# Nanobody variants against Bacillus sigma-35

The target is the RNA polymerase sigma-35 factor from Bacillus.

Target sequence: MAIDYVSPTLNQYKALIRKEANLYGDIRIAAVCGDYMKARDLKQEKKLMEVRIRIIEAAFVLKNKNKKEKTTA

Starting nanobody, numbered sequentially rather than by an antibody scheme: QVQLVETGGGLVQPGGSLRLSCTASGFTFSLYFMNWVRQAPGKGLEWLSLIFLFGRTTSYADSVKGRFTISRDNAKNTLYLQMNSLQPDDTAVYFCARGQDFDLLKDIDVFDHWGQGTQVTVSS

Every structure and binding outcome here comes from computation rather than experiment.

## Step 1: F102→P

On its own, F102→P is predicted to tighten binding over the starting design. In the binder's CDR3, phenylalanine lies against target F60 and N64. Proline keeps F60, reaches target L10 and makes a backbone hydrogen bond to N64 as the pose shifts. Its ring may hold the loop in a shape that suits these helices. This becomes the best design so far.

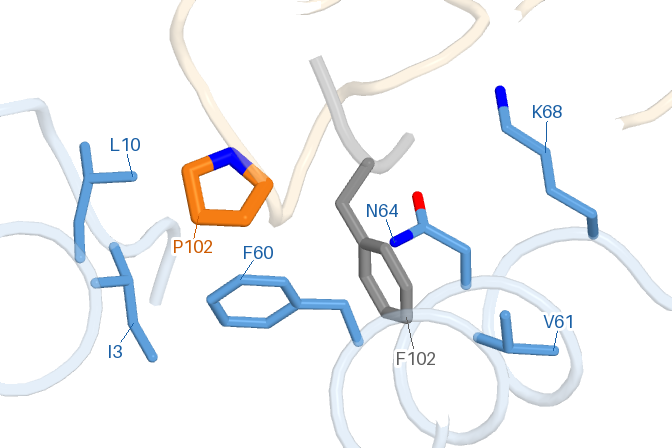
F102→P, with the old side chain gray, the new one orange, and target residues including L10, F60 and N64 blue. Only one of the repeated predictions is pictured each time, with dashes for its possible hydrogen bonds; the discussion ignores those that don't recur across predictions.

## Step 2: F52→Q and K106→Y

For the F52→Q, K106→Y variant, predicted affinity falls sharply. In CDR2, F52 sits among target Y13, E57, F60 and V61, whereas K106 in CDR3 has no consistent partner. The variant cannot be placed reliably. Putting a polar amide into that largely hydrophobic patch is the likelier problem, though the changes are not separated. Neither is kept.

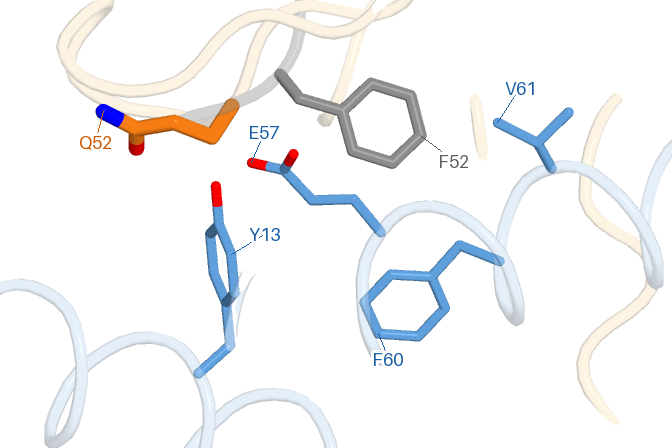
F52→Q beside target Y13, E57, F60 and V61.

## Step 3: T57→E and L104→R

The T57→E, L104→R variant shows improved binding in the model. Binder T57, in CDR2, hydrogen-bonds to target E57. Glutamate gives up that bond and reaches target V61, but brings two negative charges together. Binder residue 104 only grazes target N64, before and after. The added packing may help, but the contacts do not clearly explain the gain. Both changes carry forward.

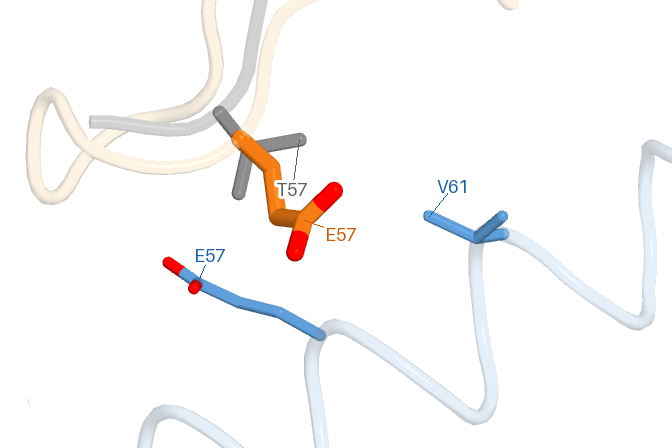
Binder T57→E beside target E57 and V61.

## Step 4: F54→S and Q100→D

With F54→S and Q100→D, the computed binding outlook is positive. Binder F54 rests against target I17, E20, E50 and I53, and serine trades that packing for a hydrogen bond to target E57. In CDR3, Q100 only brushes target L10 and K14, while aspartate forms a salt bridge with K14. Either new polar interaction could account for the gain, and both changes join the best design so far.

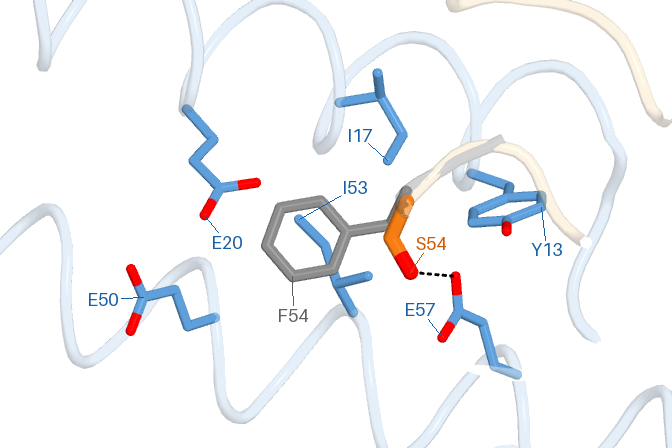
F54→S among target I17, E20, E50, I53 and E57.

## Step 5: L105→H and D107→Y

Taken together, L105→H and D107→Y are predicted to loosen binding relative to the best design so far. In CDR3, L105 leans on target N64, and D107 forms a salt bridge with target K70. Histidine merely skims target K68, and tyrosine finds no lasting partner. Framework L45 and W47 also release T72 and E69 in the target's tail. The lost charge pair plausibly contributes, and both changes are dropped.

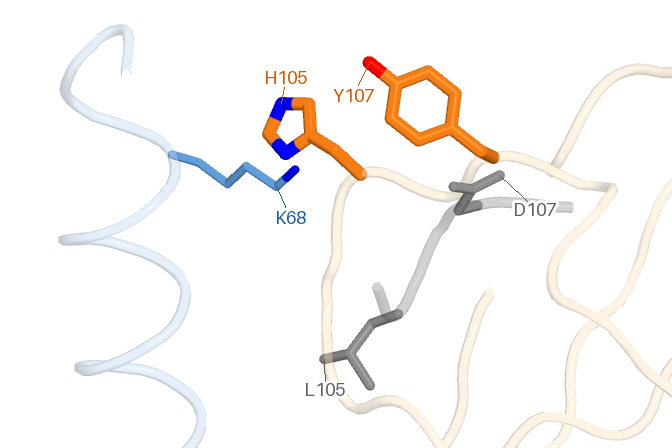
L105→H and D107→Y near target K68, with the old binder laid onto the new pose.

## Step 6: E57→W and L105→N

For the E57→W, L105→N variant, modelled affinity declines steeply. Tryptophan keeps target V61 but leaves target E57, and asparagine loses the leucine's contact with target N64. The same framework contacts go, and new ones, including a salt bridge from binder D103 to target K67, do not compensate. Bulk at binder 57 or lost packing at 105 could be responsible. Neither change stays.

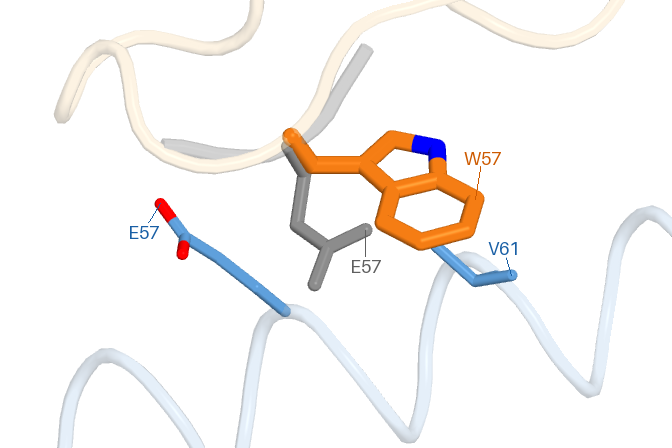
Binder E57→W beside target E57 and V61.

## Step 7: F33→K and R56→E

The F33→K, R56→E variant shows greatly reduced predicted binding. In CDR1, F33 lies against target Y13, while R56 in CDR2 pairs with target E20, close to target R54. No dependable pose emerges for the variant, so a charge crowding Y13 and repulsion from E20 remain only possible explanations. The pair is set aside.

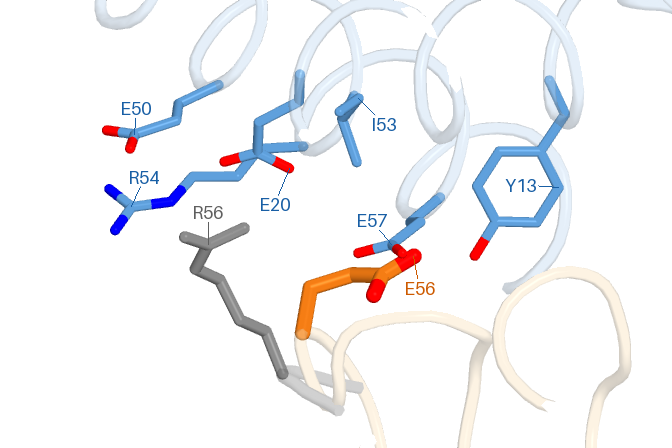
R56→E near target E20, E50 and R54, with the variant laid onto the earlier design's pose.

## Step 8: D100→N and K106→G

With D100→N and K106→G, the predicted outlook is roughly neutral. Asparagine replaces the salt bridge to target K14 with a hydrogen bond. Glycine loses the contacts that K106 now makes, against target E69 and with the backbone of target K70. Binder L45 and W47 let go of the tail too. These tail contacts seem dispensable, and a neutral partner may suffice for K14. The best design so far stands.

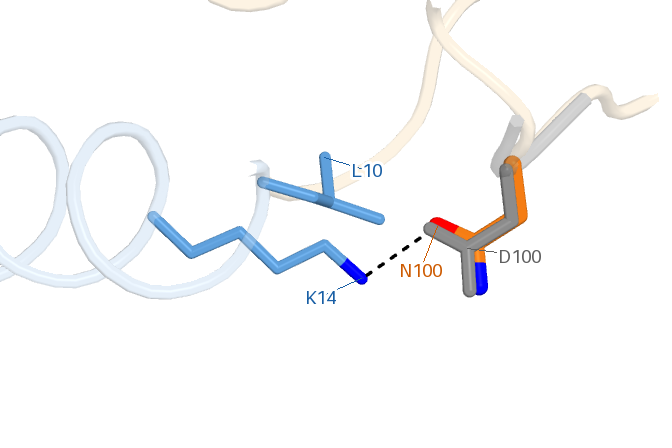
D100→N beside target L10 and K14.

## Step 9: F52→A and S54→L

Together, F52→A and S54→L are expected to make binding far less tight. Alanine removes the ring that fits among target Y13, E57, F60 and V61, and leucine cannot supply serine's side-chain hydrogen bond to target E57. An unfilled hydrophobic patch is a reasonable suspicion, but the variant's placement is too uncertain to check it. Both changes are discarded.

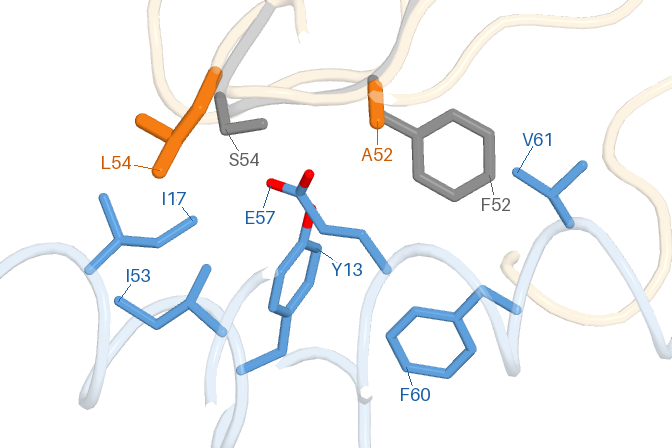
F52→A and S54→L among target Y13, I17, I53, E57, F60 and V61.

## Step 10: D107→P

For the D107→P variant, computed affinity declines. Proline loses both packing and salt bridge with target K70, and binder L45 and W47 leave the tail, although binder D103 picks up target K67. Those framework contacts go without evident cost in step 8, so the missing carboxylate or proline's backbone constraint is the likelier cause. D107 stays.

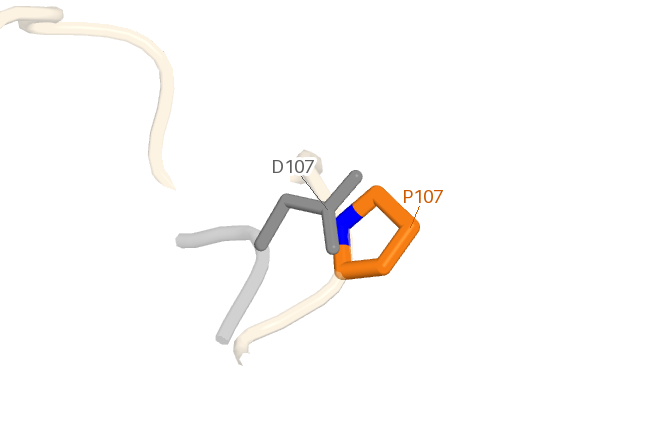
D107→P, with the old binder laid onto the new pose and no target residue close enough to draw.

## Step 11: F52→I and L53→N

The F52→I, L53→N variant shows much weaker binding in the model. Next to F52, binder L53 nestles against target Y13 and I17 and hydrogen-bonds to Y13 through its backbone. The variant has no convincing pose. Isoleucine lacks the broad aromatic face and asparagine is polar, so either could spoil the fit around Y13. Neither is retained.

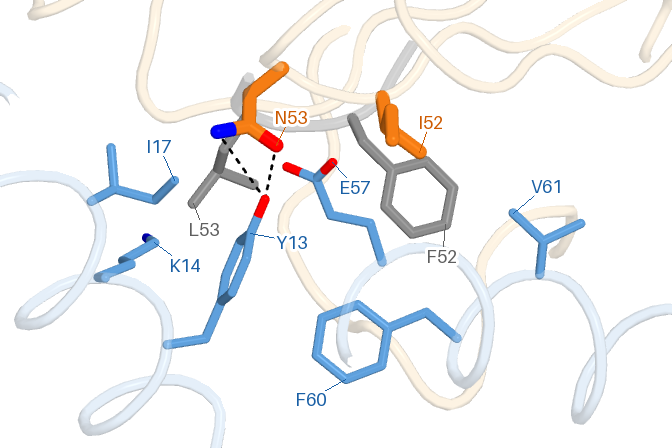
F52→I and L53→N near target Y13, I17, F60 and V61.

## Step 12: L53→V and D107→W

With L53→V and D107→W, the computed outlook is strongly negative. Valine shortens the side chain facing target Y13 and I17, while tryptophan removes the charge that pairs with target K70. Weakening both regions at once may explain the size of the drop, but there is no trustworthy pose to inspect. The best design so far is unchanged.

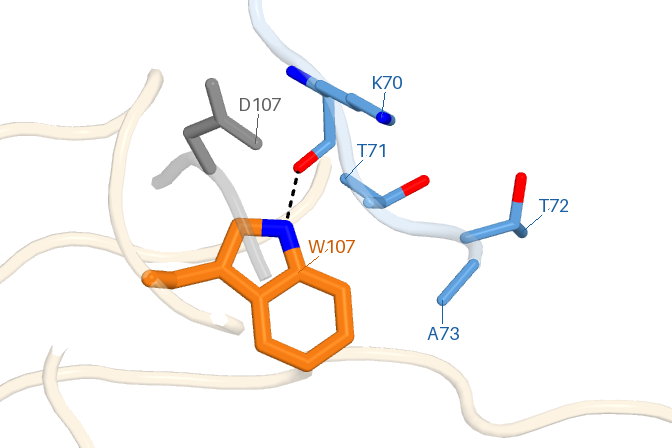
D107→W beside target K70, T71, T72 and A73.

## Step 13: L53→T

Taken alone, L53→T is predicted to weaken binding. Threonine still touches and hydrogen-bonds to target Y13, but no longer reaches target I17. Binder F52 also loses Y13, and binder S54 its bond to target E57, despite new contacts elsewhere. Leucine's longer, nonpolar side chain probably helps seat the whole of CDR2, and it stays.

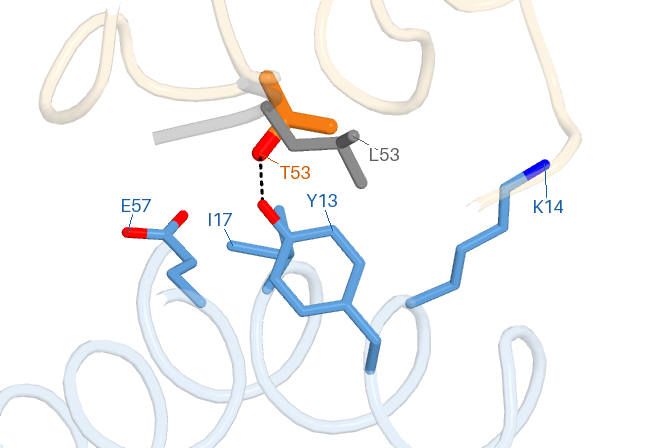
L53→T among target Y13, K14, I17 and E57.

## Step 14: F33→N and L53→F

For the F33→N, L53→F variant, predicted affinity drops a long way. Both original residues contact target Y13. The nanobody now adopts a different pose, with N33 hydrogen-bonding to target N22 and D26, and F53 against target R18 and K19. That surface appears to be a poor substitute for the Y13 patch, and the variant goes no further.

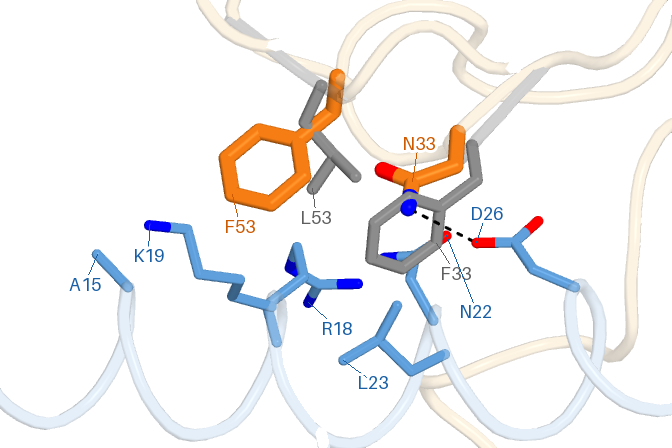
L53→F and F33→N near target R18, K19, N22 and D26, with the old binder laid onto the new pose.

## Step 15: S54→H

The S54→H variant shows reduced computed binding. Histidine exchanges the hydrogen bond to target E57 for one to target E20 and touches target I17, while binder L53 loses its backbone bond to target Y13. The larger side chain may nudge the loop out of position. Serine is retained.

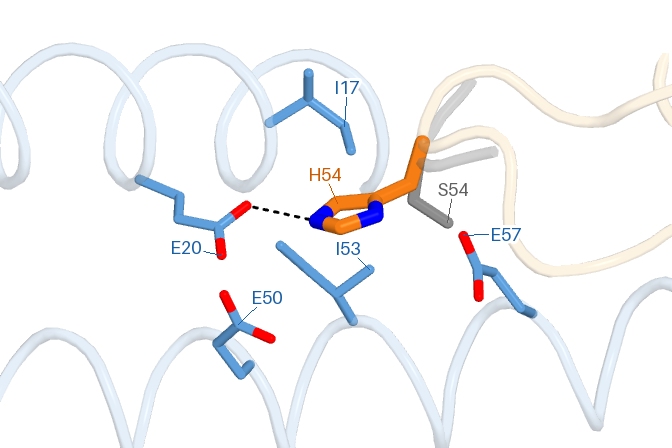
S54→H among target I17, E20, E50, I53 and E57.

## Step 16: L53→P and K106→G

With L53→P and K106→G, the modelled outlook is negative. Proline still touches target Y13 but loses the backbone bond to it, along with the contact to target I17. Glycine releases target E69 and K70, and binder L45 and W47 detach as well. Since K106→G is tolerated in step 8, suspicion falls on proline or on the combination. Neither change is kept.

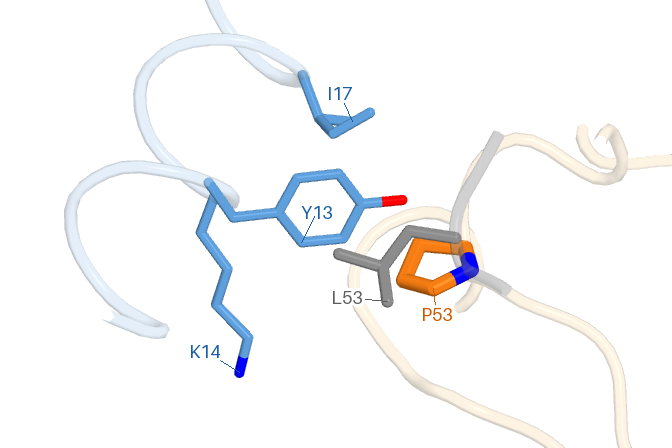
L53→P beside target Y13, K14 and I17.

## Step 17: R56→S

By itself, R56→S is expected to leave binding about as tight as in the best design so far. Serine still touches target R54, shedding both the salt bridge to target E20 and the like-charge encounter with R54, effects that may cancel. The framework's contacts meanwhile slide to target T71 and A73. With no clear gain, R56 remains.

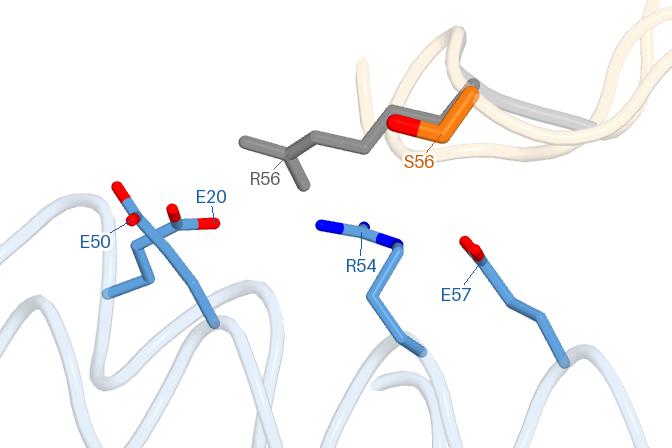
R56→S near target E20, E50, R54 and E57.

## Step 18: L53→P and E57→T

For the L53→P, E57→T variant, predicted affinity holds about steady. Proline again loses the backbone bond to target Y13, but this time lies against both Y13 and target I17. Threonine restores the hydrogen bond to target E57. Either feature might explain the contrast with step 16, though binder F33 and F52 both lose Y13, so the contacts give an incomplete account. The changes are not adopted.

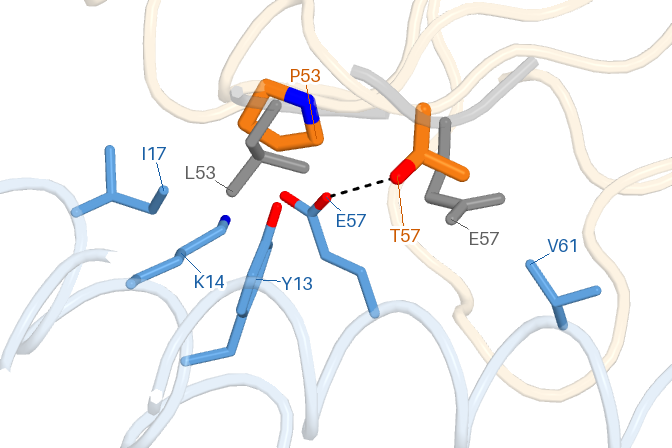
Binder L53→P and E57→T near target Y13, I17, E57 and V61.

## Step 19: Y32→I and F52→R

In combination, Y32→I and F52→R are predicted to loosen binding severely. Y32 in CDR1 only glances off target K14, whereas F52 fills the patch formed by target Y13, E57, F60 and V61. The variant's pose is unresolved, but a charged arginine in that mostly nonpolar site is the more plausible cause. Both changes are dropped.

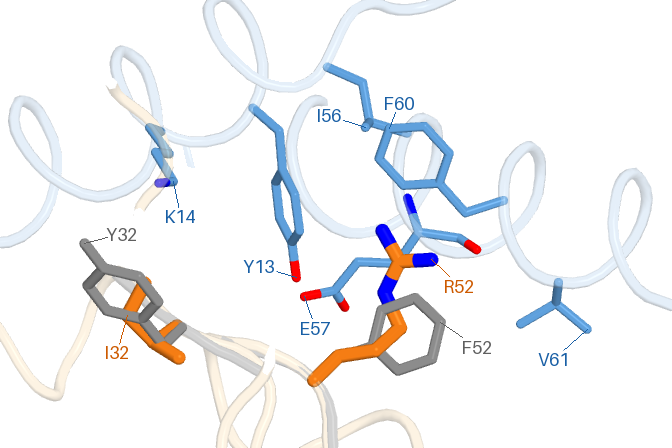
F52→R and Y32→I near target Y13, K14, F60 and V61, with the variant laid onto the earlier design's pose.

## The final design

The best design overall comes from step 4 and carries F54→S, T57→E, Q100→D, F102→P and L104→R. Its predicted binding is far better than the start's, and its interface is modelled with confidence.

Final sequence: QVQLVETGGGLVQPGGSLRLSCTASGFTFSLYFMNWVRQAPGKGLEWLSLIFLSGRETSYADSVKGRFTISRDNAKNTLYLQMNSLQPDDTAVYFCARGDDPDRLKDIDVFDHWGQGTQVTVSS

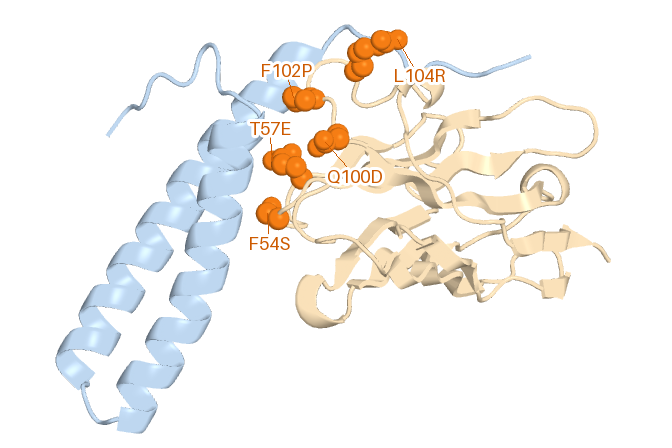
The final complex, with the target pale blue, the binder pale orange and side chains that differ from the start as orange spheres.

## What this target wants from a binder

The predictions favor hydrophobic cover for target Y13, I17, F60 and V61, supplied by aromatic F33 and F52 and aliphatic L53 on the binder. Every variant replacing either phenylalanine fares far worse, though always alongside a second change. Nearby, they favor a small hydrogen-bonding serine at binder 54 and a compact proline at 102.

Around that core, they favor acidic CDR3 residues facing the target's lysines: D107 with K70, D103 with K63 and D100 with K14, although asparagine seems adequate at 100 and D103 is never varied. Binder E57 and R104 help as a pair, for unclear reasons. Binder positions 56 and 106 look tolerant, as do the exact framework contacts with the target's tail.

The predictions argue against polar or charged replacements at binder 33, 52 and 53, histidine at 54, and giving up the aspartate at 107. Tryptophan at 57 and polar residues at 105 also look unfavorable, on the weaker evidence of paired changes.